# Editing a nanobody against a RelE/StbE family toxin

The target is a type II toxin-antitoxin system mRNA interferase toxin of the RelE/StbE family, from Chloroflexota.

Target sequence: MRKTLSPGSSINFRGKGENSAVSYQVRLRRAAQKQLDGLAGRDYQAVATAISHLEHEPRPRRVRKLAESGLWRTRVGRYRVIYTINDDEHLIVVVRVAGRSGATYRKL

Starting nanobody, numbered sequentially along the chain: EVQLVESGGGLVQAGGSLGLSCSASGLTFSRRIVGWYRQAPGKQREFVARILLVDLIFYADTVKGRFTISRDNAKNTVYLQMNSLKPEDTAVYYCSSDRFGREEYWGQGTLVTVSS

Backbone model:
């Protein structure tokens, strides 16, 4: 019997019985969604793709765990995606999509 | 009044093909996840395929190589091409769309019956 996904909170399964990789649900907080929606074409594609891949790989090779906060950060071009991982619920919440700090760029 | 409307369902013999479409009114599919799910009588709804952008596509293992999801943003429509159909593919097929878990909408479904 294949697993059934429910709306809004579904876990994606690849259908290979119990040896299939467990998919995480990825959700965006409102602020992160607004930040993503504000990206122009190519940047939107790159960041949306990276966020979607978290469903199958919540800890990509170059991810950083931010000390003390328990948040995770992965870089996508000039953007950083900052998120939580709840392994018990298989849930990832993206809390921020941020560009580079403006201080260095302003001098140039 | 967002509406998702599936069409293209019907009766087809095993080994045959059928194309489904999902059109939206009241929302635009660009930058949204659009997916297909199915529910056979007496069974739980299950994932079939989903698409974000033109090339970020996921399939259930049971349909890989047989089904193809695609989108046409100009027509605000997502398609599911189903080839090599089997009786086990018989189900009501639903279109769904969300933004990473937000603003989720569902269509009413279209029945696909695959006879042996």
């Amino acid at each position: 019997m294949r697993k059934t996904l429910s709306p809004g909170s579904s876990i994606n399964f690849r259908g290979k019985g119990e040896n299939s990789a467990v998919s995480y649900q990825v959700r965006l907080r409102r602020a992160a969604q607004k930040q993503l929606d504000g990206l122009a074409g190519r940047d939107y594609q790159a960041v949306a793709t990276a966020i979607s891949h978290l469903e199958h790989e919540p800890r990509p090779r170059r991810v950083r765990k931010l000390a003390e906060s328990g948040l995770w950060r992965t870089r996508v071009g000039r953007y950083r995606v900052i998120y939580t991982i709840n392994d018990d619920e298989h849930l990832i919440v993206v809390v921020r999509v941020a560009g580079r700090s403006g201080a260095t760029y302003r001098k140039l | 009044e967002v509406q998702l409307v599936e069409s293209g369902g019907g009766l087809v013999q095993a080994g045959g093909s059928l194309g489904l479409s999902c059109s939206a009114s009241g929302l635009t599919f660009s930058r949204r996840i659009v997916g297909w799910y199915r529910q056979a009588p007496g069974k739980q709804r299950e994932f079939v395929a989903r698409i974000l952008l033109v090339d970020l596509i996921f399939y259930a293992d049971t349909v890989k190589g047989r089904f193809t999801i695609s989108r046409d943003n100009a027509k605000n429509t997502v398609y599911l091409q189903m080839n090599s159909l089997k009786p086990e593919d018989t189900a009501v097929y639903y279109c769904s769309s969300d933004r990473f878990g937000r603003e989720e909408y569902w269509g009413q479904g279209t029945l696909v019956t695959v006879s042996s």

All structures and outcomes here come from computational prediction rather than measurement, and real binding may differ.

## Round 1

In the starting design, our first reference, CDR3 residue F100 rests against target L28, L36 and I51, while G101 grazes target V26 and R27. What do F100T and G101F do together?

Prediction: The modelled interaction gets much weaker, and the reference stays. The nanobody has no reliable placement. Threonine is probably too small and polar for this hydrophobic patch, though the bulk added at 101 could also contribute.

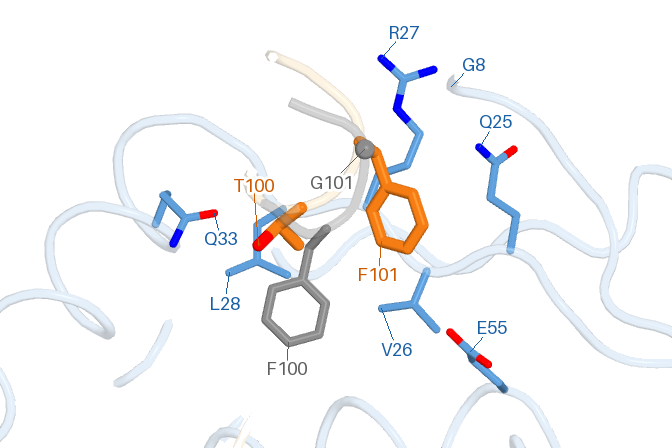
F100T and G101F overlaid on the reference pose near target V26, R27 and L28, with old side chains gray, new ones orange and target residues blue. These views use one predicted model apiece and draw its polar contacts as dashes; the description keeps to bonds found in a majority of the models.

## Round 2

CDR3 residue R99 lies against target Q33 and forms a salt bridge with D37, while F100 covers the hydrophobic patch. How does R99K with F100W fare?

Prediction: Predicted affinity increases greatly, and both edits enter the reference. In a shifted pose, K99 preserves the arginine's contacts. W100 keeps target L28, L36 and I51, reaches V26 and A48, and hydrogen-bonds to S52. Its larger ring and polar NH plausibly explain the gain, although neither edit is tested alone.

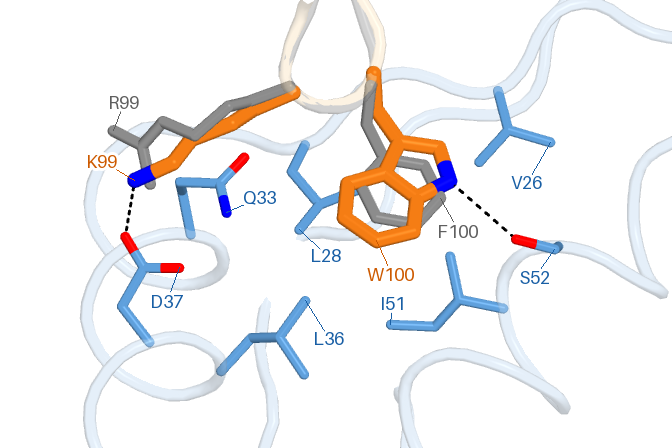
R99K and F100W with target V26, L28, Q33, L36, D37, I51 and S52.

## Round 3

R102 in CDR3 hydrogen-bonds to the backbone of target L28 and leans on Q33 and the like-charged R30. What follows from R102K?

Prediction: The variant is predicted to bind worse and is dropped. The pose shifts, and lysine retains only the backbone bond. Arginine's flat guanidinium group may provide enough contact to outweigh the repulsion from R30.

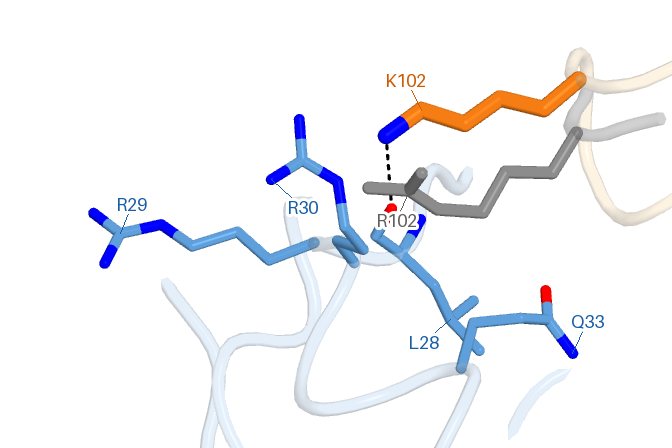
R102K beside target L28, R29, R30 and Q33.

## Round 4

L53 in CDR2 sits against target Y44 and Q45. What is the effect of L53N?

Prediction: Predicted affinity is about the same, so the reference keeps leucine. With a shift in pose, asparagine hydrogen-bonds to target Q45 and T49. These bonds seem to roughly repay the lost packing.

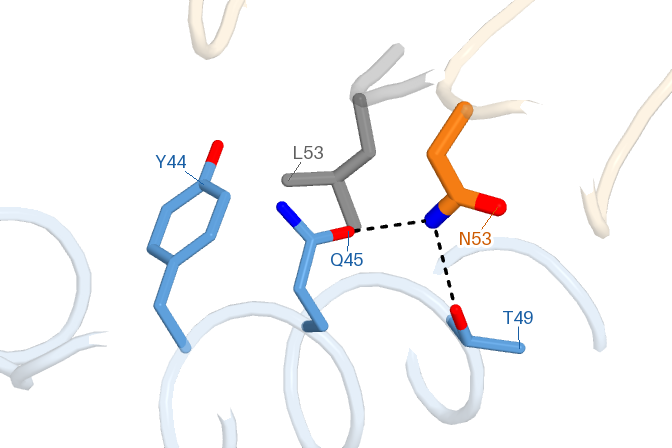
L53N with target Y44, Q45 and T49.

## Round 5

L56 in CDR2 touches target S52, and G101 in CDR3 now has no lasting contact. What happens with L56S and G101H?

Prediction: The pair outperforms the reference in silico and is carried forward. S56 hydrogen-bonds to target T49, and H101 lies against strand residues Q25 and R27. As the pose shifts, binder D55 gains contact and a hydrogen bond with T49, plus a backbone-mediated bond with H53. Binder L53 leaves Y44, and R102 leaves Q33. Both new side chains appear suited to their polar surroundings, but their contributions cannot be separated.

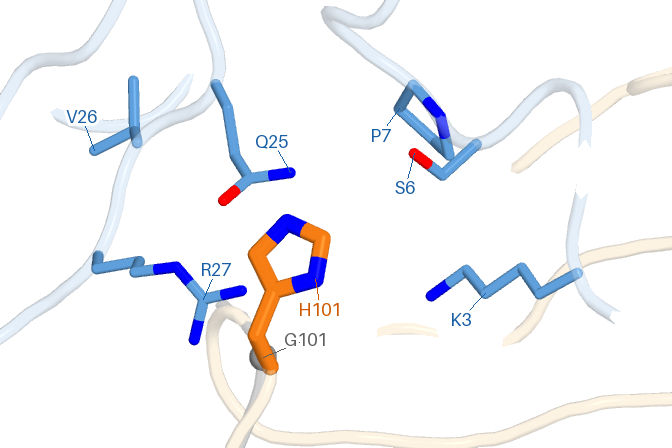
G101H near target Q25, V26 and R27.

## Round 6

Binder L53 now contacts only target Q45. How does L53K compare?

Prediction: Predicted affinity decreases, and leucine stays. Lysine keeps the Q45 contact and hydrogen-bonds to target T49, but the pose shifts: binder D55 loses T49, and F58 loses its contact with target S52. The long side chain may cost its neighbours more than it adds.

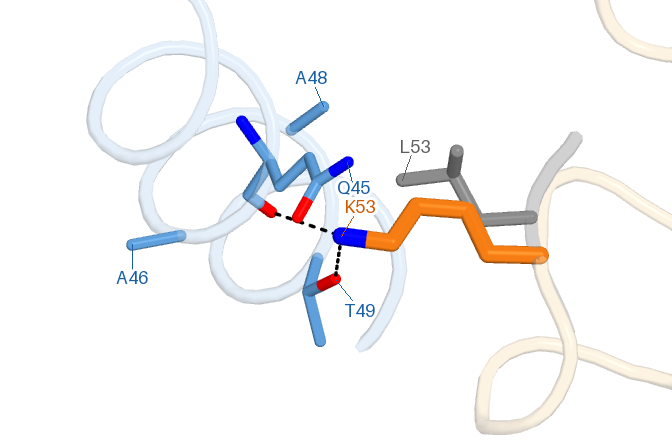
L53K beside target Q45, A48 and T49.

## Round 7

In CDR2, R50 forms a salt bridge with target E55, and L52 rests on target A48. What do R50K and L52T do?

Prediction: This variant underperforms by a wide margin in silico and is set aside. K50 still pairs with E55, but T52 only skims target S52. In the shifted pose, binder V54 gains contact with T49, while R31 loses its bond to Y44, L53 leaves Q45, and D55 loses its bond to T49. Either edit could be unsettling the loop, even with the salt bridge intact.

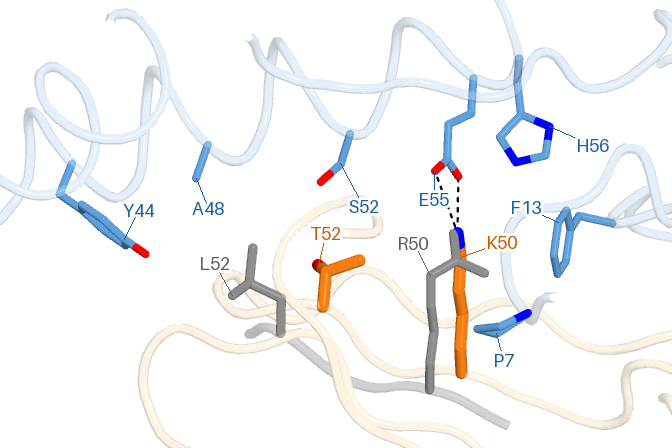
R50K and L52T with target A48, S52 and E55.

## Round 8

Binder W100 covers target V26, L28, L36 and I51. What does W100D do?

Prediction: The modelled interaction gets far weaker, so tryptophan remains. No dependable binding arrangement emerges. Aspartate likely leaves the patch uncovered and offers a charge that is costly to bury among nonpolar side chains.

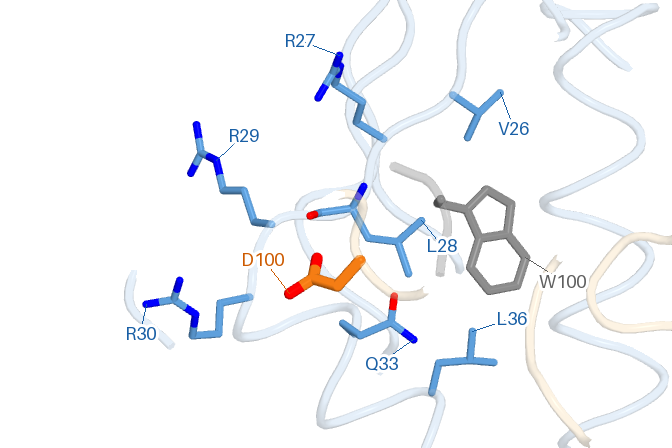
W100D overlaid on the reference pose near target V26, L28 and L36.

## Round 9

F58 in CDR2 lies against target S52 and H56. How does F58N fare?

Prediction: The two designs perform about equally in silico, and the reference is unchanged. Asparagine hydrogen-bonds to H56, while the pose shifts and binder D55 loses its bond with target H53. The aromatic ring appears replaceable here.

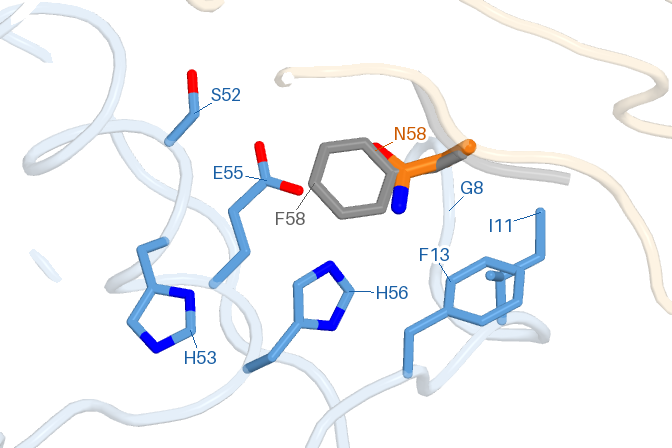
F58N near target S52, H53 and H56.

## Round 10

Binder R50 pairs with target E55, and F58 touches target S52 and H56. What comes of R50N with F58I?

Prediction: Predicted affinity decreases sharply, and neither edit is kept. N50 has no stable partner, and I58 retains only H56. The pose shifts, and binder D55 loses target T49 and H53. Since position 58 tolerates asparagine, the missing salt bridge is the likelier cause, though it is not isolated.

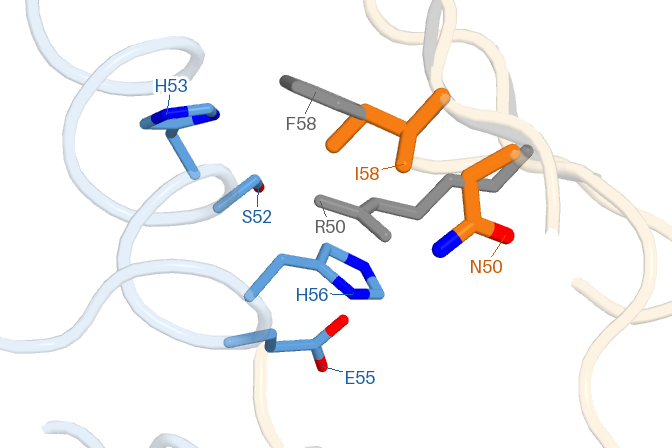
R50N and F58I near target S52, E55 and H56, with the earlier binder overlaid on the new pose.

## Round 11

R31 in CDR1 hydrogen-bonds to the backbone of target D37 and L39. It also lies against Y44 and bonds to it through its own backbone. What follows from R31E?

Prediction: The variant is predicted to bind far worse, and arginine stays. The complex cannot be placed with confidence. Glutamate cannot donate hydrogen bonds to backbone carbonyls as arginine does, and nearby D37 probably repels it.

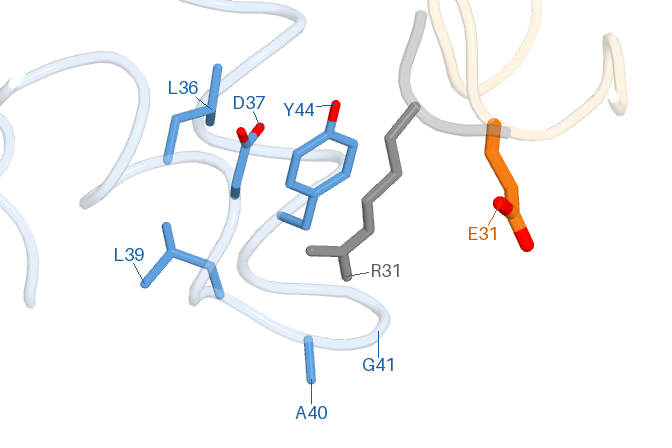
R31E with target D37, L39 and Y44.

## Round 12

Binder H101 rests against target Q25 and R27. What is the effect of H101D?

Prediction: The modelled interaction gets much weaker, so histidine is retained. The nanobody adopts a different pose, in which D101 has only a backbone-mediated hydrogen bond with R27. The salt bridge one might expect does not appear. Lost ring contact may matter, but glycine supports the earlier pose too, so the contacts do not fully explain the drop.

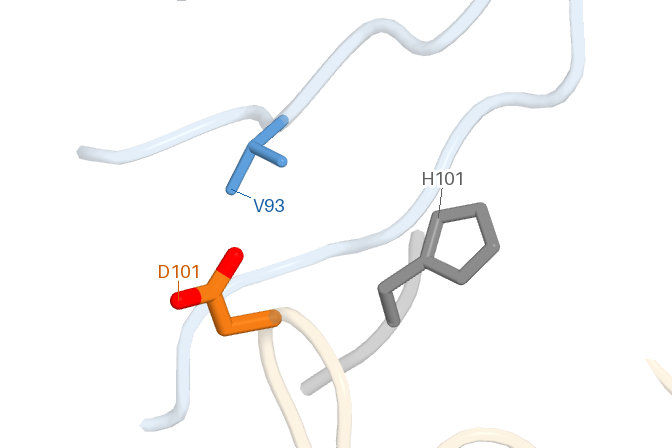
H101D near target V93, with the earlier binder overlaid on the new pose.

## Round 13

Binder F58 still contacts target S52 and H56. How does F58S compare?

Prediction: Predicted affinity hardly changes, and the reference keeps phenylalanine. The pose shifts, and serine only brushes target E55 and H56. Together with F58N, this suggests that position 58 contributes little.

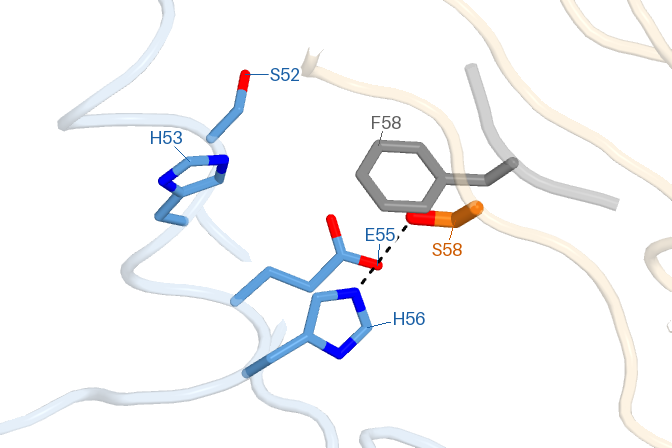
F58S beside target S52, E55 and H56.

## Round 14

Binder S56 hydrogen-bonds to target T49, and W100 covers target V26, L28, L36 and I51. What do S56T and W100Q do?

Prediction: The pair heavily underperforms in silico and is discarded. Its placement on the target is uncertain. Threonine preserves the hydroxyl at 56, whereas glutamine removes the ring at 100. Given W100D, the ring is the main suspect, though S56T may add to the loss.

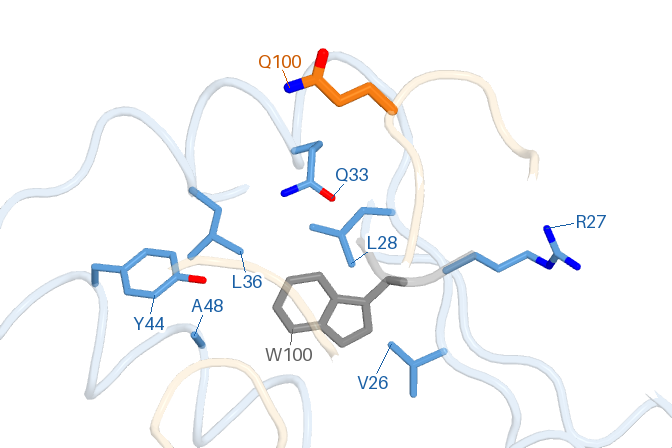
W100Q overlaid on the reference pose near target V26, L28 and L36.

## Round 15

Binder L53 touches target Q45, in a reference that has acquired S56 and H101 since round 4. What does L53N do in this setting?

Prediction: The nanobody is predicted to bind better, and N53 joins the reference. Asparagine again hydrogen-bonds to target Q45 and T49. Binder D55 gives up T49, while W100 regains its bond to target S52. Leucine has already lost Y44 in this setting, so replacing it may cost less than in round 4.

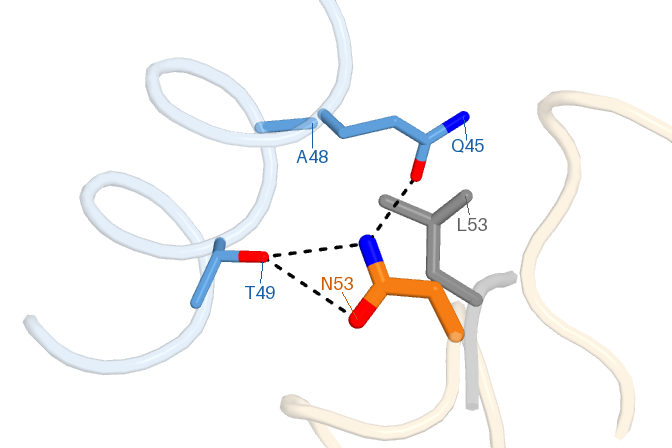
L53N with target Q45, A48 and T49.

## Round 16

Binder S56 now only grazes target T49, S52 and H53. K99 touches target Q33 and forms a salt bridge with D37. How does S56L with K99Q fare?

Prediction: Predicted affinity decreases steeply, and the reference stands. L56 makes only faint contact with T49 and S52. Q99 keeps Q33 but reduces the salt bridge to a hydrogen bond. The pose shifts, breaking the bonds from binder N53, D55 and W100 to target Q45, H53 and S52, respectively. The lost charge, the bulkier residue at 56 or both could be responsible.

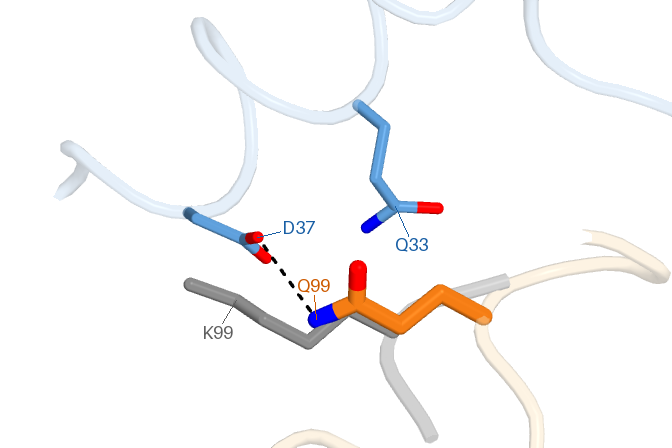
K99Q beside target Q33 and D37.

## Round 17

Binder R31 engages target Y44 and the backbone of D37 and L39, while H101 lies against target Q25 and R27. What happens with R31I and H101Q?

Prediction: The modelled interaction gets far weaker, and both edits are dropped. No trustworthy pose is found. Isoleucine cannot supply arginine's side-chain hydrogen bonds, which is a plausible cause, but H101Q may share the responsibility.

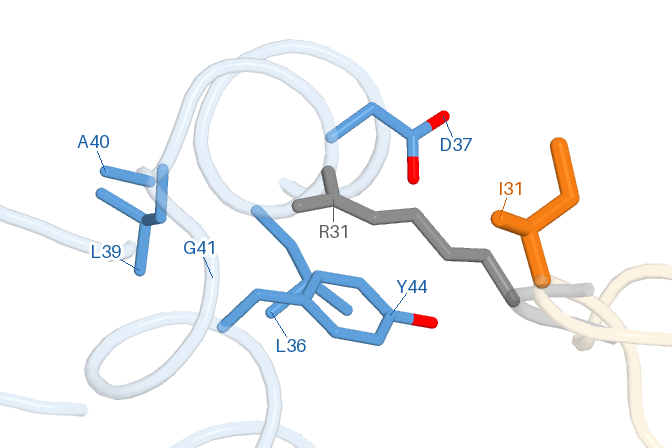
R31I overlaid on the reference pose near target D37, L39 and Y44.

## Round 18

D55 in CDR2 has a backbone-mediated hydrogen bond with target H53. What does D55S do?

Prediction: The variant is predicted to bind about as well, and aspartate stays. Serine keeps the same bond despite a shift in pose. A contact made through the backbone presumably depends little on the side chain's charge.

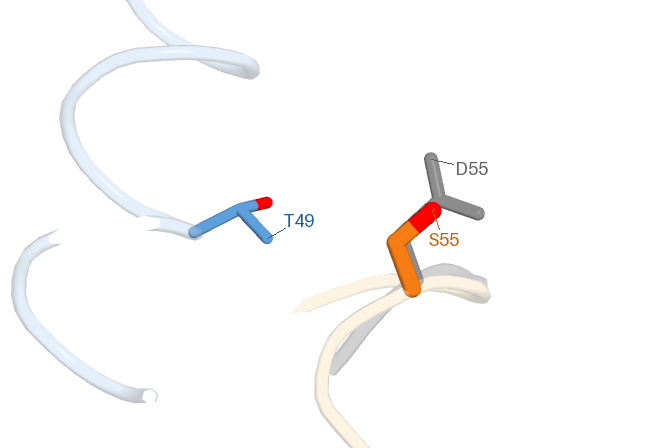
D55S near target T49.

## Round 19

Binder R31 contacts target D37, L39 and Y44, whereas Y105 in CDR3 has no persistent target contact. What follows from R31T with Y105Q?

Prediction: The variant is predicted to bind much worse and is not adopted. Its position on the target is unresolved. Threonine probably lacks the reach to replace arginine, in keeping with the other edits at 31, although an indirect effect of Y105Q remains possible.

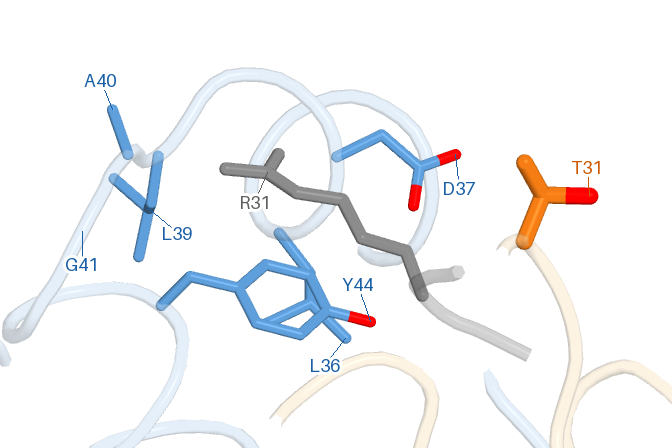
R31T overlaid on the reference pose near target D37, L39 and Y44.

## What the predictions favor

The best design overall is the reference from round 15, carrying L53N, L56S, R99K, F100W and G101H. It is predicted to bind far better than the start, with a confidently modelled interface.

Final nanobody: EVQLVESGGGLVQAGGSLGLSCSASGLTFSRRIVGWYRQAPGKQREFVARILNVDSIFYADTVKGRFTISRDNAKNTVYLQMNSLKPEDTAVYYCSSDKWHREEYWGQGTLVTVSS

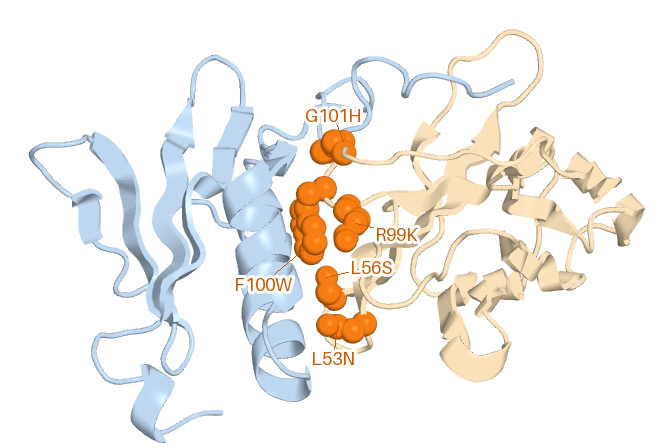
The final complex, with the target pale blue, the nanobody pale orange and the side chains that differ from the start as orange spheres.

The predictions favor a large aromatic residue at binder position 100, with tryptophan covering target V26, L28, L36, A48 and I51 and bonding to S52. They also favor arginine at 31, against target Y44 and the backbone of D37 and L39. Every variant with a polar replacement at 100, or any replacement at 31, loses its reliable pose.

Around these anchors, the favored design pairs binder R50 with target E55 and K99 with D37, and rests L52 on A48, although these positions are only edited in combination. Arginine is preferred to lysine at 102, beside target L28 and R30, and histidine to aspartate at 101, beside Q25 and R27. Facing target Q45 and T49, asparagine at 53 is favored once S56 and H101 are present. Positions 55 and 58 tolerate the small polar replacements tried.

The edits to avoid, by these predictions, are acidic residues at 31, 100 or 101, lysine at 53 or 102, and combinations that remove the positive charge at 50 or 99. Even keeping that charge may not be enough, as R50K with L52T shows.